User: This target's only tryptophan sits in a patch crowded with arginines, and an antibody Fv is modelled against that patch. Which binder edits would improve the fit? The target is an HTH gntR-type domain-containing protein from Dactylosporangium, of a family known for binding DNA.

Target: MPADNNGDDRPEWERVAAGLRARIKAGQPGDRLPSIAELGAEYGVGATTVKMAISHLRATGEVRTRRGMGTFIPSGPADAAGD

Starting antibody: VH: DVQLQESGPSLVKPSQTLSLTCSVTGDSISNGAWSWIRKFPGNRLEYMGYVDEEEDIYYNPSLKSRISITRDTSKNQYYLDLNSVTTEDTATYYCANIRYGYWGQGTLVTVSA VL: DIVLTQSPATLSVTPGNSVSLSCRASQSVEDLLHWYQQKSHESPRLLIKAASERMSGIPSRFSGSGSGTDFTLSINSVETEDFGMYFCQQTYTPNITFGGGTKLEIK

Co-folded model of the target and the binder:
Amino acid sequence: MPADNNGDDRPEWERVAAGLRARIKAGQPGDRLPSIAELGAEYGVGATTVKMAISHLRATGEVRTRRGMGTFIPSGPADAAGD
Amino acid sequence: DVQLQESGPSLVKPSQTLSLTCSVTGDSISNGAWSWIRKFPGNRLEYMGYVDEEEDIYYNPSLKSRISITRDTSKNQYYLDLNSVTTEDTATYYCANIRYGYWGQGTLVTVSA
Amino acid sequence: DIVLTQSPATLSVTPGNSVSLSCRASQSVEDLLHWYQQKSHESPRLLIKAASERMSGIPSRFSGSGSGTDFTLSINSVETEDFGMYFCQQTYTPNITFGGGTKLEIK
């Protein structure tokens, strides 16, 4: 999705979340996603907006955060389930 | 097995603060996001918000000025504070982890003079 | 907010027959629509995640389909333990919303 999406009236964090979801579909389990700063620059939004998007994706299990290492695509259902 | 259990008062007076505790067993609340959800009479469900492992929070905008969700990882508990309640806050309150679909049994809180 | 409209409100069925429950979203939620069952005096139980992913331990007679705005939960050959309330939930946005529910009851 383009960073400057004319006519897109979704909230900024929703547009960031949609972009992250597209990357997850295109990527591989274990891939590291761009940093908060990189996403902010890419989407033209503040860090708070990016953190909100990542926090939501973490809450739903669509991403994982490893403290000090960044945000990652989960390694599969077993990893997401915690079994 | 992961289990979530709500505790707190069943009756709260209008204008007071509703305070609930969720006790979690079988998993650490240091990981993941931990939510509060309520069900009104008539079966309408409302997502209230969460606190997560990074201490990030989300609050439903309809509650944003009244709600606080916090946690204590040493007790493996997280909490709901809802200020200035009215009778419209009467509901069954659930703690939940949305990622896995785990919910507590729910606790009915009645707000009545 | 994304409104989820479930229909019908009540569905009466004879065990052994098949049923479909509808959930319609006011805007696209992609595949981030989930189905819960809640029986009297029990916690909600997640049946189907992400429109079609049946959760571990859920009988194969339950299946989900749809994407975008129109979603269906199907129960093939309803059994007596299936009666109860069914809710859809979207997690496309942080302001998570639920449908009003469909009560599945014995005919």
């Amino acid at each position: 999705m383009p960073a400057d999406n004319n006519g897109d009236d979704r909230p900024e964090w929703e547009r960031v979340a949609a972009g992250l979801r597209a990357r997850i579909k295109a990527g591989q389990p274990g891939d590291r996603l761009p940093s908060i700063a990189e996403l902010g620059a890419e989407y033209g939004v503040g860090a708070t907006t990016v953190k909100m998007a990542i926090s939501h994706l973490r809450a739903t299990g669509e991403v994982r955060t490893r403290r000090g290492m960044g945000t990652f695509i989960p390694s599969g259902p077993a990893d997401a389930a915690g079994d | 097995d992961v289990q979530l259990q709500e505790s707190g008062p069943s009756l709260v007076k209008p204008s007071q603060t509703l305070s609930l505790t969720c006790s979690v067993t079988g998993d650490s609340i240091s990981n993941g996001a931990w939510s509060w959800i309520r069900k009104f009479p008539g079966n309408r469900l409302e997502y209230m918000g969460y606190v997560d492992e990074e201490e990030d929070i989300y609050y439903n905008p309809s509650l944003k000025s009244r709600i606080s969700i916090t946690r204590d990882t040493s007790k493996n508990q997280y909490y709901l504070d809802l200020n200035s309640v009215t009778t419209e806050d009467t509901a069954t309150y659930y703690c939940a982890n949305i990622r896995y679909g785990y919910w507590g049994q729910g606790t009915l809180v009645t707000v009545s003079a | 907010d994304i409104v989820l409209t479930q229909s019908p409100a009540t569905l009466s069925v004879t065990p052994g027959n098949s049923v479909s429950l509808s959930c319609r979203a006011s805007q696209s939620v992609e595949d981030l629509l989930h189905w819960y069952q809640q029986k009297s005096h029990e916690s909600p139980r997640l049946l189907i995640k992400a429109a079609s992913e049946r959760m571990s331990g859920i009988p194969s007679r339950f299946s989900g389909s749809g994407s975008g705005t129109d979603f269906t939960l199907s129960i093939n050959s309803v059994e007596t333990e299936d009666f109860g309330m069914y809710f859809c939930q979207q997690t496309y946005t942080p302001n998570i919303t639920f449908g009003g529910g469909t009560k599945l009851e014995i005919k």

Reply: Everything said here about structure or binding is inferred by computation; none of it has been observed in an experiment. Numbers run sequentially along each chain. H: and L: mark the antibody's heavy and light chains, and residues without a prefix belong to the target. The tryptophan is Trp13, which L:Pro94 contacts alongside His56. Around Arg58 the heavy chain places several acids: H:Asp52 and H:Asp56 form salt bridges with it, and H:Glu53 and H:Glu54 lie against it. The starting antibody is the first working design.

User: Take H:Tyr100Pro, in CDR-H3. Is the binder predicted to attach to the target better than before?

Reply: No, it is predicted to attach less well, so the working design stays as it is. H:Tyr100 rests against Ala81, and the proline makes no steady contact with the target. The likely reason is that proline is smaller and has no aromatic ring to cover that alanine.

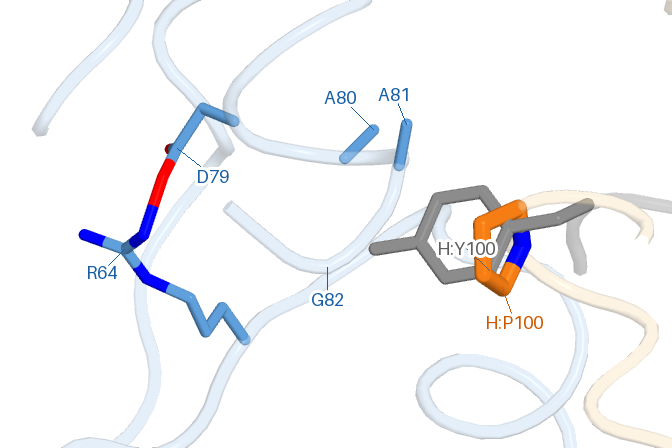
H:Tyr100Pro, with the old side chain in gray, the new one in orange and target residues Arg64, Asp79, Ala80, Ala81 and Gly82 in blue. Each close-up shows one of several predicted models, with close polar atoms joined by dashes; the text counts only contacts that most of the models share.

User: Next, H:Ala33Val, in CDR-H1. Is this mutant predicted to be worse at binding than the working design?

Reply: Yes, worse, and the edit is dropped. Alanine and valine both sit against Ala59, and with valine the side chain of H:Arg99 even gains a hydrogen bond to the backbone of Arg58. The contact list therefore doesn't account for the loss; valine's extra bulk at a close-fitting spot is a possible cause.

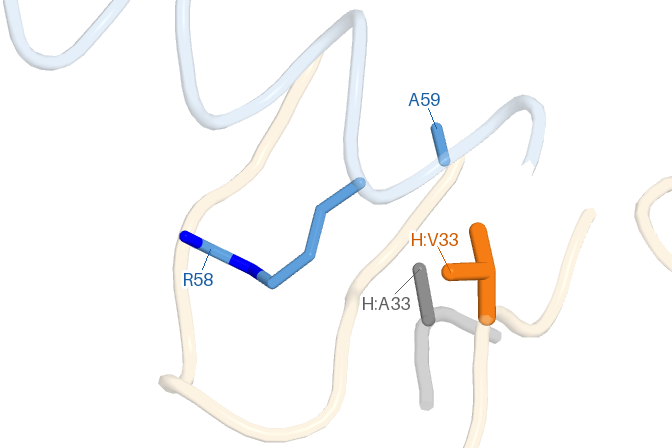
H:Ala33Val beside target residues Arg58 and Ala59.

User: What about H:Asp52Tyr, in CDR-H2? Does it give the binder better predicted affinity than the working design has?

Reply: No, poorer predicted affinity, and H:Asp52 stays. The aspartate hydrogen-bonds to Ser55 and forms a salt bridge with Arg58. The tyrosine mutant has no placement the model trusts, so its new contacts can't be read. Tyrosine carries no negative charge, though, and losing the partner for Arg58 probably hurts.

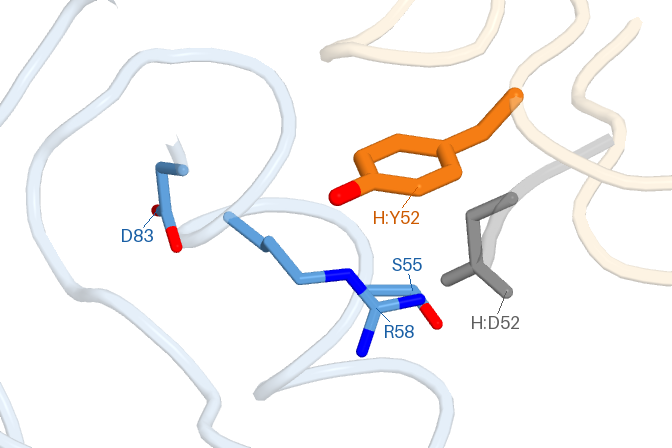
H:Asp52Tyr, drawn with target residues Ser55, Arg58 and Asp83.

User: One residue along is H:Glu53Lys. Can that mutant out-bind the working design, as predicted?

Reply: No, it is predicted to fall far short, and the glutamate is kept. H:Glu53 lies against Arg58. The lysine mutant again lacks a reliable pose, but the edit swaps a negative charge for a positive one next to an arginine, so repulsion is the likely problem.

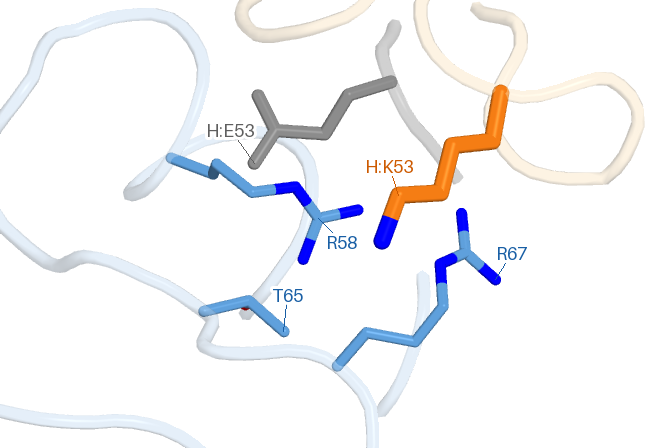
H:Glu53Lys, laid onto the earlier design's pose, near target residues Arg58, Thr65 and Arg67.

User: Moving to the light chain, consider L:Asn95Pro, in CDR-L3. Is it predicted to outperform the working design?

Reply: Yes, it is predicted to outperform, and the working design now carries L:Asn95Pro. Neither asparagine nor proline holds a steady contact with the target. What changes is the pose, which shifts, and the neighbouring L:Ile96 now lies against His56. Proline is more rigid than asparagine, so the benefit may come through the loop's shape, but the contacts show this only indirectly.

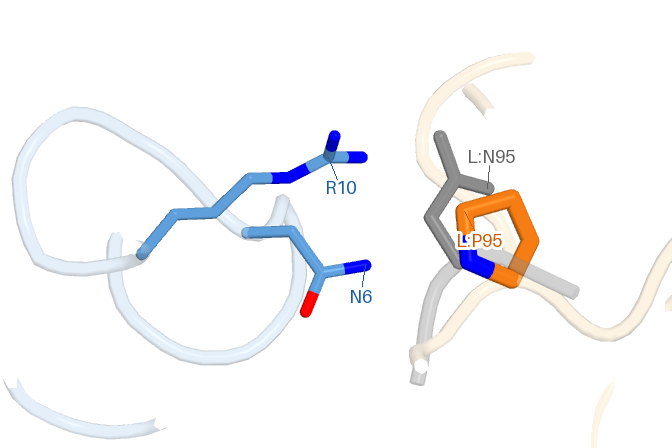
L:Asn95Pro, with target residues Asn6 and Arg10.

User: With that proline in place, try L:Met55Leu, in CDR-L2. Does the binder now attach better than before, by prediction?

Reply: No, about as before, so the edit isn't carried forward. Neither side chain has a steady contact with the target. Methionine and leucine are also both apolar and similar in size, which fits a neutral prediction.

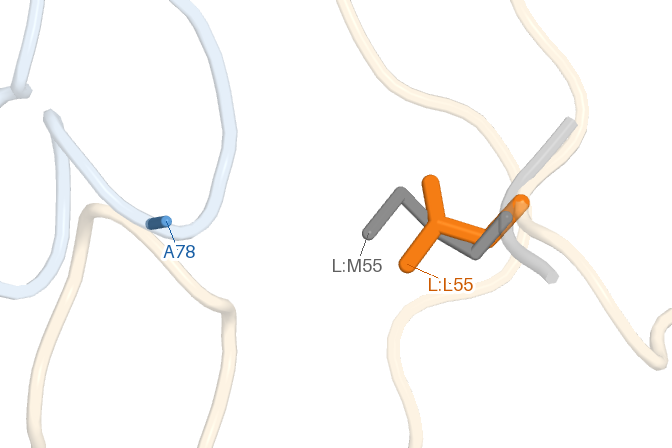
L:Met55Leu, with target residue Ala78.

User: H:Ala33Val can be asked again, now on the working design with L:Asn95Pro. Is the mutant predicted to be worse at binding than that design?

Reply: Yes, far worse, and H:Ala33 remains. As on the starting antibody, valine keeps the contact with Ala59, and the side chain of H:Arg99 gains a hydrogen bond to the backbone of Arg58. This time the whole pose shifts as well. Valine's added size is again the plausible culprit, though the listed contacts don't prove it.

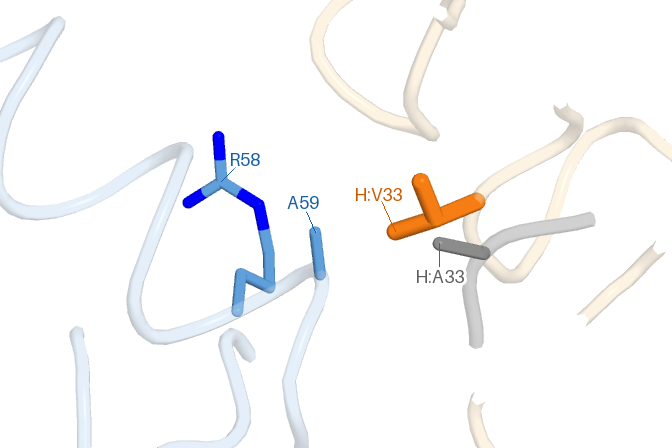
H:Ala33Val on the design carrying L:Asn95Pro, beside target residues Arg58 and Ala59.

User: Now L:Leu32Glu, in CDR-L1. Does it give better predicted affinity than the working design has?

Reply: No, far poorer predicted affinity, so the leucine stays. L:Leu32 rests against Arg21. An acid near an arginine might look attractive, yet the mutant has no dependable pose. Charge alone doesn't explain that; the spot may need leucine's apolar surface.

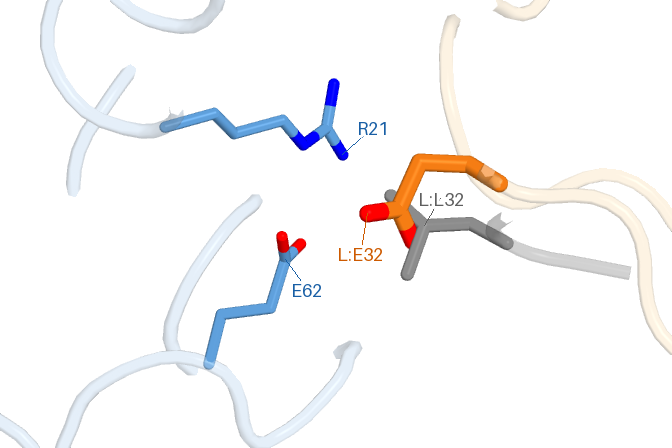
L:Leu32Glu, with target residues Arg21 and Glu62.

User: Back in CDR-H2, there is H:Glu54Lys. Can this mutant out-bind the working design in the predictions?

Reply: No, it falls far short, and H:Glu54 is kept. In the working design the glutamate lies against Arg58 and Thr65. With lysine, the model settles on no clear pose. Putting a positive charge beside Arg58 probably replaces attraction with repulsion, the same inference as for H:Glu53Lys.

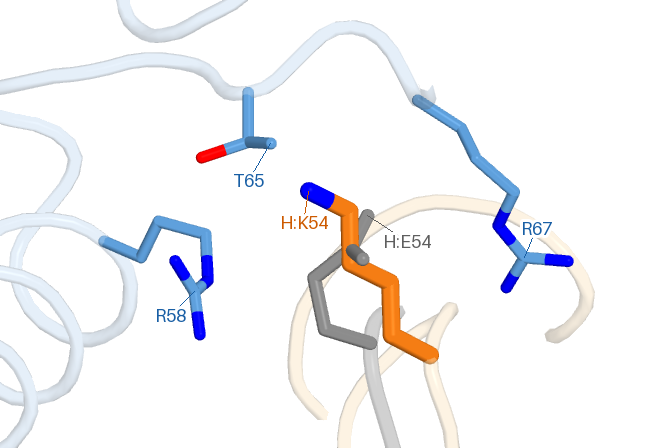
H:Glu54Lys, laid onto the earlier design's pose, near target residues Arg58, Thr65 and Arg67.

User: What of L:Pro94Gln, the CDR-L3 residue next to the tryptophan? Is it predicted to outperform the working design?

Reply: Yes, it is predicted to outperform, and the working design now carries L:Asn95Pro and L:Pro94Gln. Glutamine keeps proline's contacts with Trp13 and His56 and adds a hydrogen bond to His56. Elsewhere H:Asp56 comes to rest against Ser55, while L:Ile96 loses His56. The added bond is a likely reason for the gain, since glutamine's side chain is polar and proline's is not.

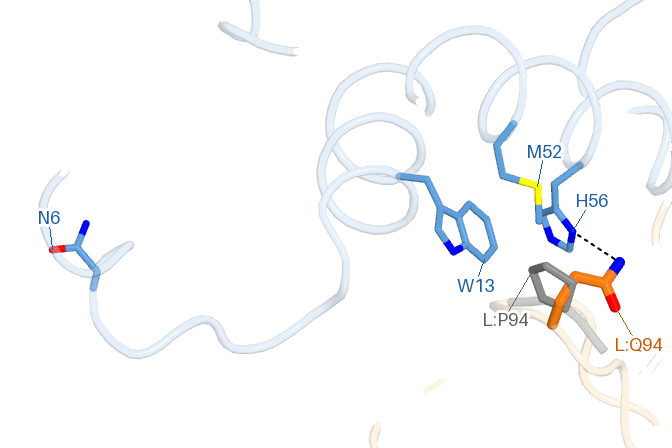
L:Pro94Gln, with target residues Asn6, Trp13, Met52 and His56.

User: Then H:Asp56Ile, in CDR-H2. Is the binder predicted to attach better than before?

Reply: Yes, it is predicted to attach better, and H:Asp56Ile joins the two light-chain edits in the working design. The aspartate touches Ser55 and forms a salt bridge with Arg58. Isoleucine gives up that bridge and lies against Lys51, Met52 and Ser55. On the light chain, L:Glu30 forms a salt bridge with Lys25 and L:Leu32 reaches Glu62. An apolar side chain probably suits Met52 better than a charged one, and H:Asp52 is still there to pair with Arg58.

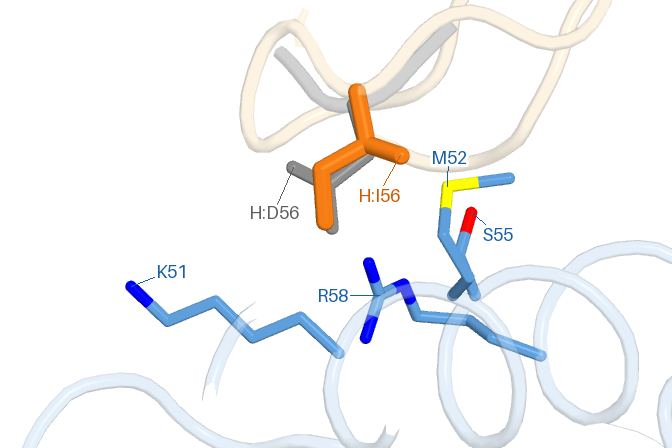
H:Asp56Ile, with target residues Lys51, Met52, Ser55 and Arg58.

User: In CDR-H3, consider H:Arg99Lys. Is this mutant predicted to be worse at binding than the working design?

Reply: No, they're predicted to be comparable, so the arginine stays by default. Both residues share a backbone-to-backbone hydrogen bond with Ala59 and lie against Thr60 and Gly61. Lysine also reaches Ala80, and its side chain hydrogen-bonds to the backbone of Asp79. Both are long and positively charged, which plausibly makes them interchangeable here.

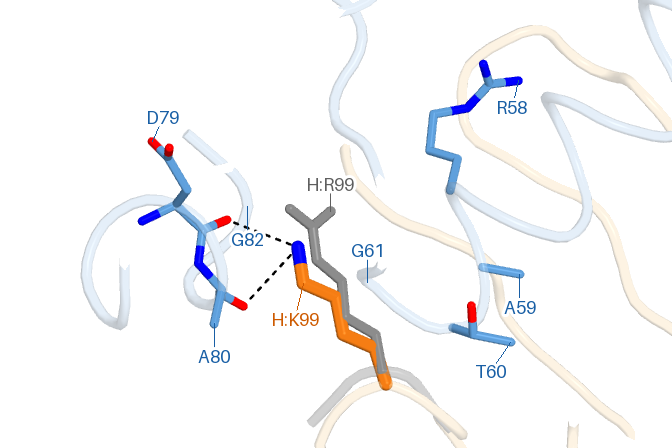
H:Arg99Lys, with target residues Arg58, Ala59, Thr60, Gly61, Asp79, Ala80 and Gly82.

User: Its neighbour gives H:Ile98Ser. Does that offer better predicted affinity than the working design has?

Reply: No, poorer predicted affinity, and H:Ile98 stays. Isoleucine only grazes Ala59, and serine does little more, adding a faint touch on Thr60. The larger changes are nearby: H:Ile56 and H:Tyr58 both lose Met52, and H:Arg99 loses Thr60, while H:Glu53 gains a hydrogen bond to Thr65. Serine is smaller and polar, so it may support the surrounding loops less well.

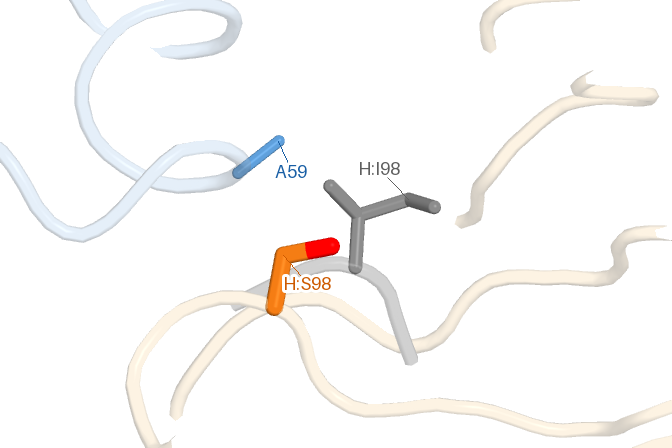
H:Ile98Ser, with target residue Ala59.

User: On the light chain, take L:Tyr92Glu, in CDR-L3. Can it out-bind the working design, as predicted?

Reply: No, it is predicted to fall far short, so the tyrosine is kept. The contact on record for L:Tyr92 in the working design is a hydrogen bond from its backbone to Arg21. The glutamate mutant has no trustworthy pose. A negative charge near arginines shouldn't be harmful in itself, so the contacts leave this loss unexplained; the missing aromatic ring may matter.

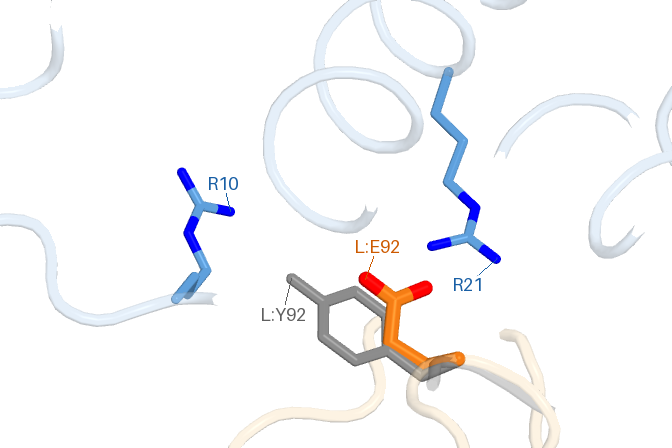
L:Tyr92Glu, laid onto the earlier design's pose, with target residues Arg10 and Arg21.

User: And H:Ile57Met, in CDR-H2? Is it predicted to outperform the working design?

Reply: No, the two are predicted to perform alike, and H:Ile57 is retained. Either side chain makes only a glancing contact with Met52, though H:Tyr58 loses its own hold on that residue. Swapping one apolar side chain for another at the interface's edge plausibly changes little.

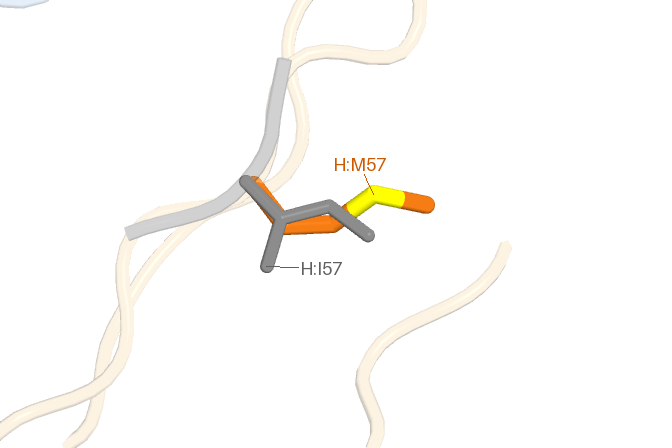
H:Ile57Met, with no target residue close enough to be drawn.

User: H:Tyr100 comes up again, this time as H:Tyr100Phe. Is the binder predicted to attach better than before?

Reply: No, about as before, so the tyrosine stays. In the working design it lightly touches Ala80 and Gly82, and phenylalanine keeps only the touch on Ala80. The two differ by a hydroxyl group, which therefore seems dispensable. Proline, which has no aromatic ring, is predicted to be worse here.

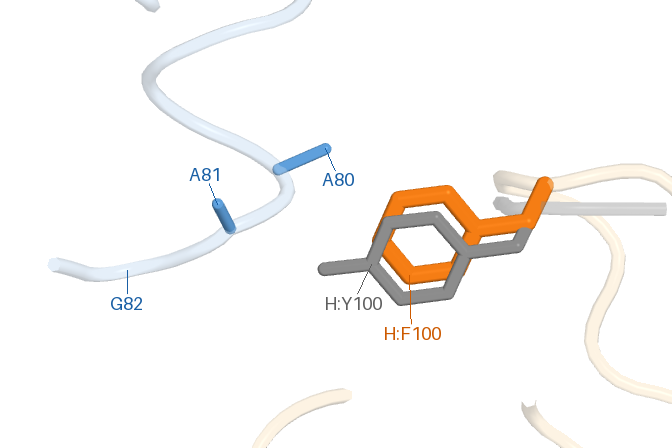
H:Tyr100Phe, with target residues Ala80, Ala81 and Gly82.

User: What about L:Thr93Tyr, in CDR-L3? Is that mutant predicted to be worse at binding than the working design?

Reply: No, they're predicted to be comparable, and the threonine is kept. L:Thr93 hydrogen-bonds to Glu14 and lies against it; tyrosine keeps the contact but not the bond. H:Ile56 also loses Met52, and the backbone of L:Thr91 loses its hydrogen bond to Arg21. Tyrosine's larger surface may make up for these losses, though the contacts don't show it.

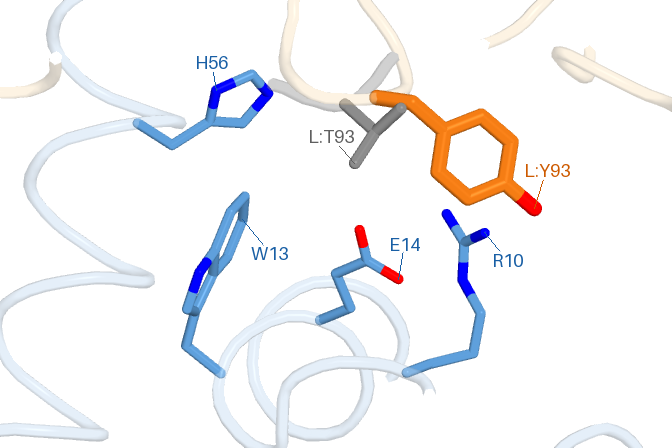
L:Thr93Tyr, with target residues Arg10, Trp13, Glu14 and His56.

User: Consider H:Tyr50Gln, in CDR-H2. Does it give better predicted affinity than the working design has?

Reply: No, poorer predicted affinity, and H:Tyr50 stays. The tyrosine hydrogen-bonds to Ser55, lies against Ser55 and Ala59, and uses its side chain to hydrogen-bond to the backbone of His56. Glutamine leaves only faint touches on those three residues, and H:Ile56 loses Met52. Glutamine is polar too, so the likely loss is the tyrosine's size and aromatic ring.

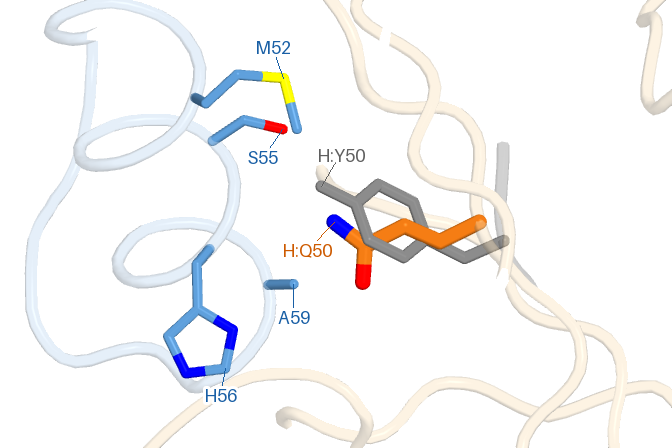
H:Tyr50Gln, with target residues Met52, Ser55, His56 and Ala59.

User: Which design comes out best overall, and what does it teach about this target?

Reply: The best is the working design with L:Asn95Pro, L:Pro94Gln and H:Asp56Ile, predicted to bind far better than the starting antibody.

Final antibody: VH: DVQLQESGPSLVKPSQTLSLTCSVTGDSISNGAWSWIRKFPGNRLEYMGYVDEEEIIYYNPSLKSRISITRDTSKNQYYLDLNSVTTEDTATYYCANIRYGYWGQGTLVTVSA VL: DIVLTQSPATLSVTPGNSVSLSCRASQSVEDLLHWYQQKSHESPRLLIKAASERMSGIPSRFSGSGSGTDFTLSINSVETEDFGMYFCQQTYTQPITFGGGTKLEIK

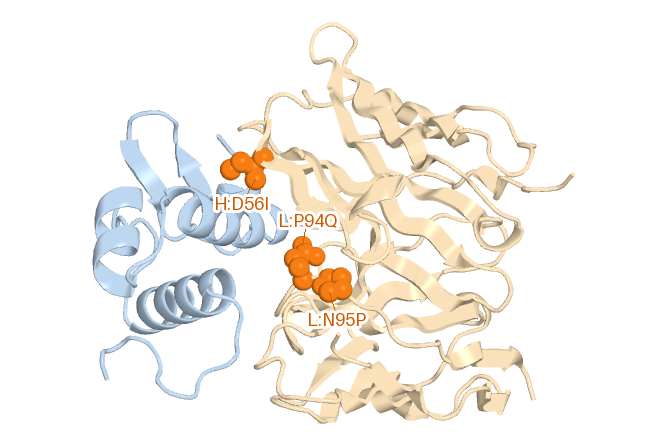
The whole final complex, with the target in pale blue, the binder in pale orange and the side chains that differ from the start as orange spheres.

User: So what does this target want from a binder?

Reply: The predictions favor acids facing Arg58: aspartate at H:52 and glutamate at H:53 and H:54. Lysine at either glutamate position is to be avoided. Acid isn't best everywhere nearby, because H:56 does better with an apolar isoleucine against Met52.

H:50 wants a tyrosine reaching Ser55, His56 and Ala59. H:33 wants a small alanine against Ala59, as valine loses on both backgrounds tried. H:98 favors isoleucine over serine. At H:99, arginine and lysine serve equally well. H:100 accepts tyrosine or phenylalanine but not proline.

On the light chain, L:94 favors a glutamine that can touch Trp13 and hydrogen-bond to His56, and L:95 favors proline, probably through loop shape. L:32 should stay leucine and L:92 tyrosine; glutamate is strongly disfavored at both, for reasons the contacts don't settle. L:93 tolerates threonine or tyrosine. H:57 and L:55 accept a swap between similar apolar side chains, so they offer little to gain from such changes.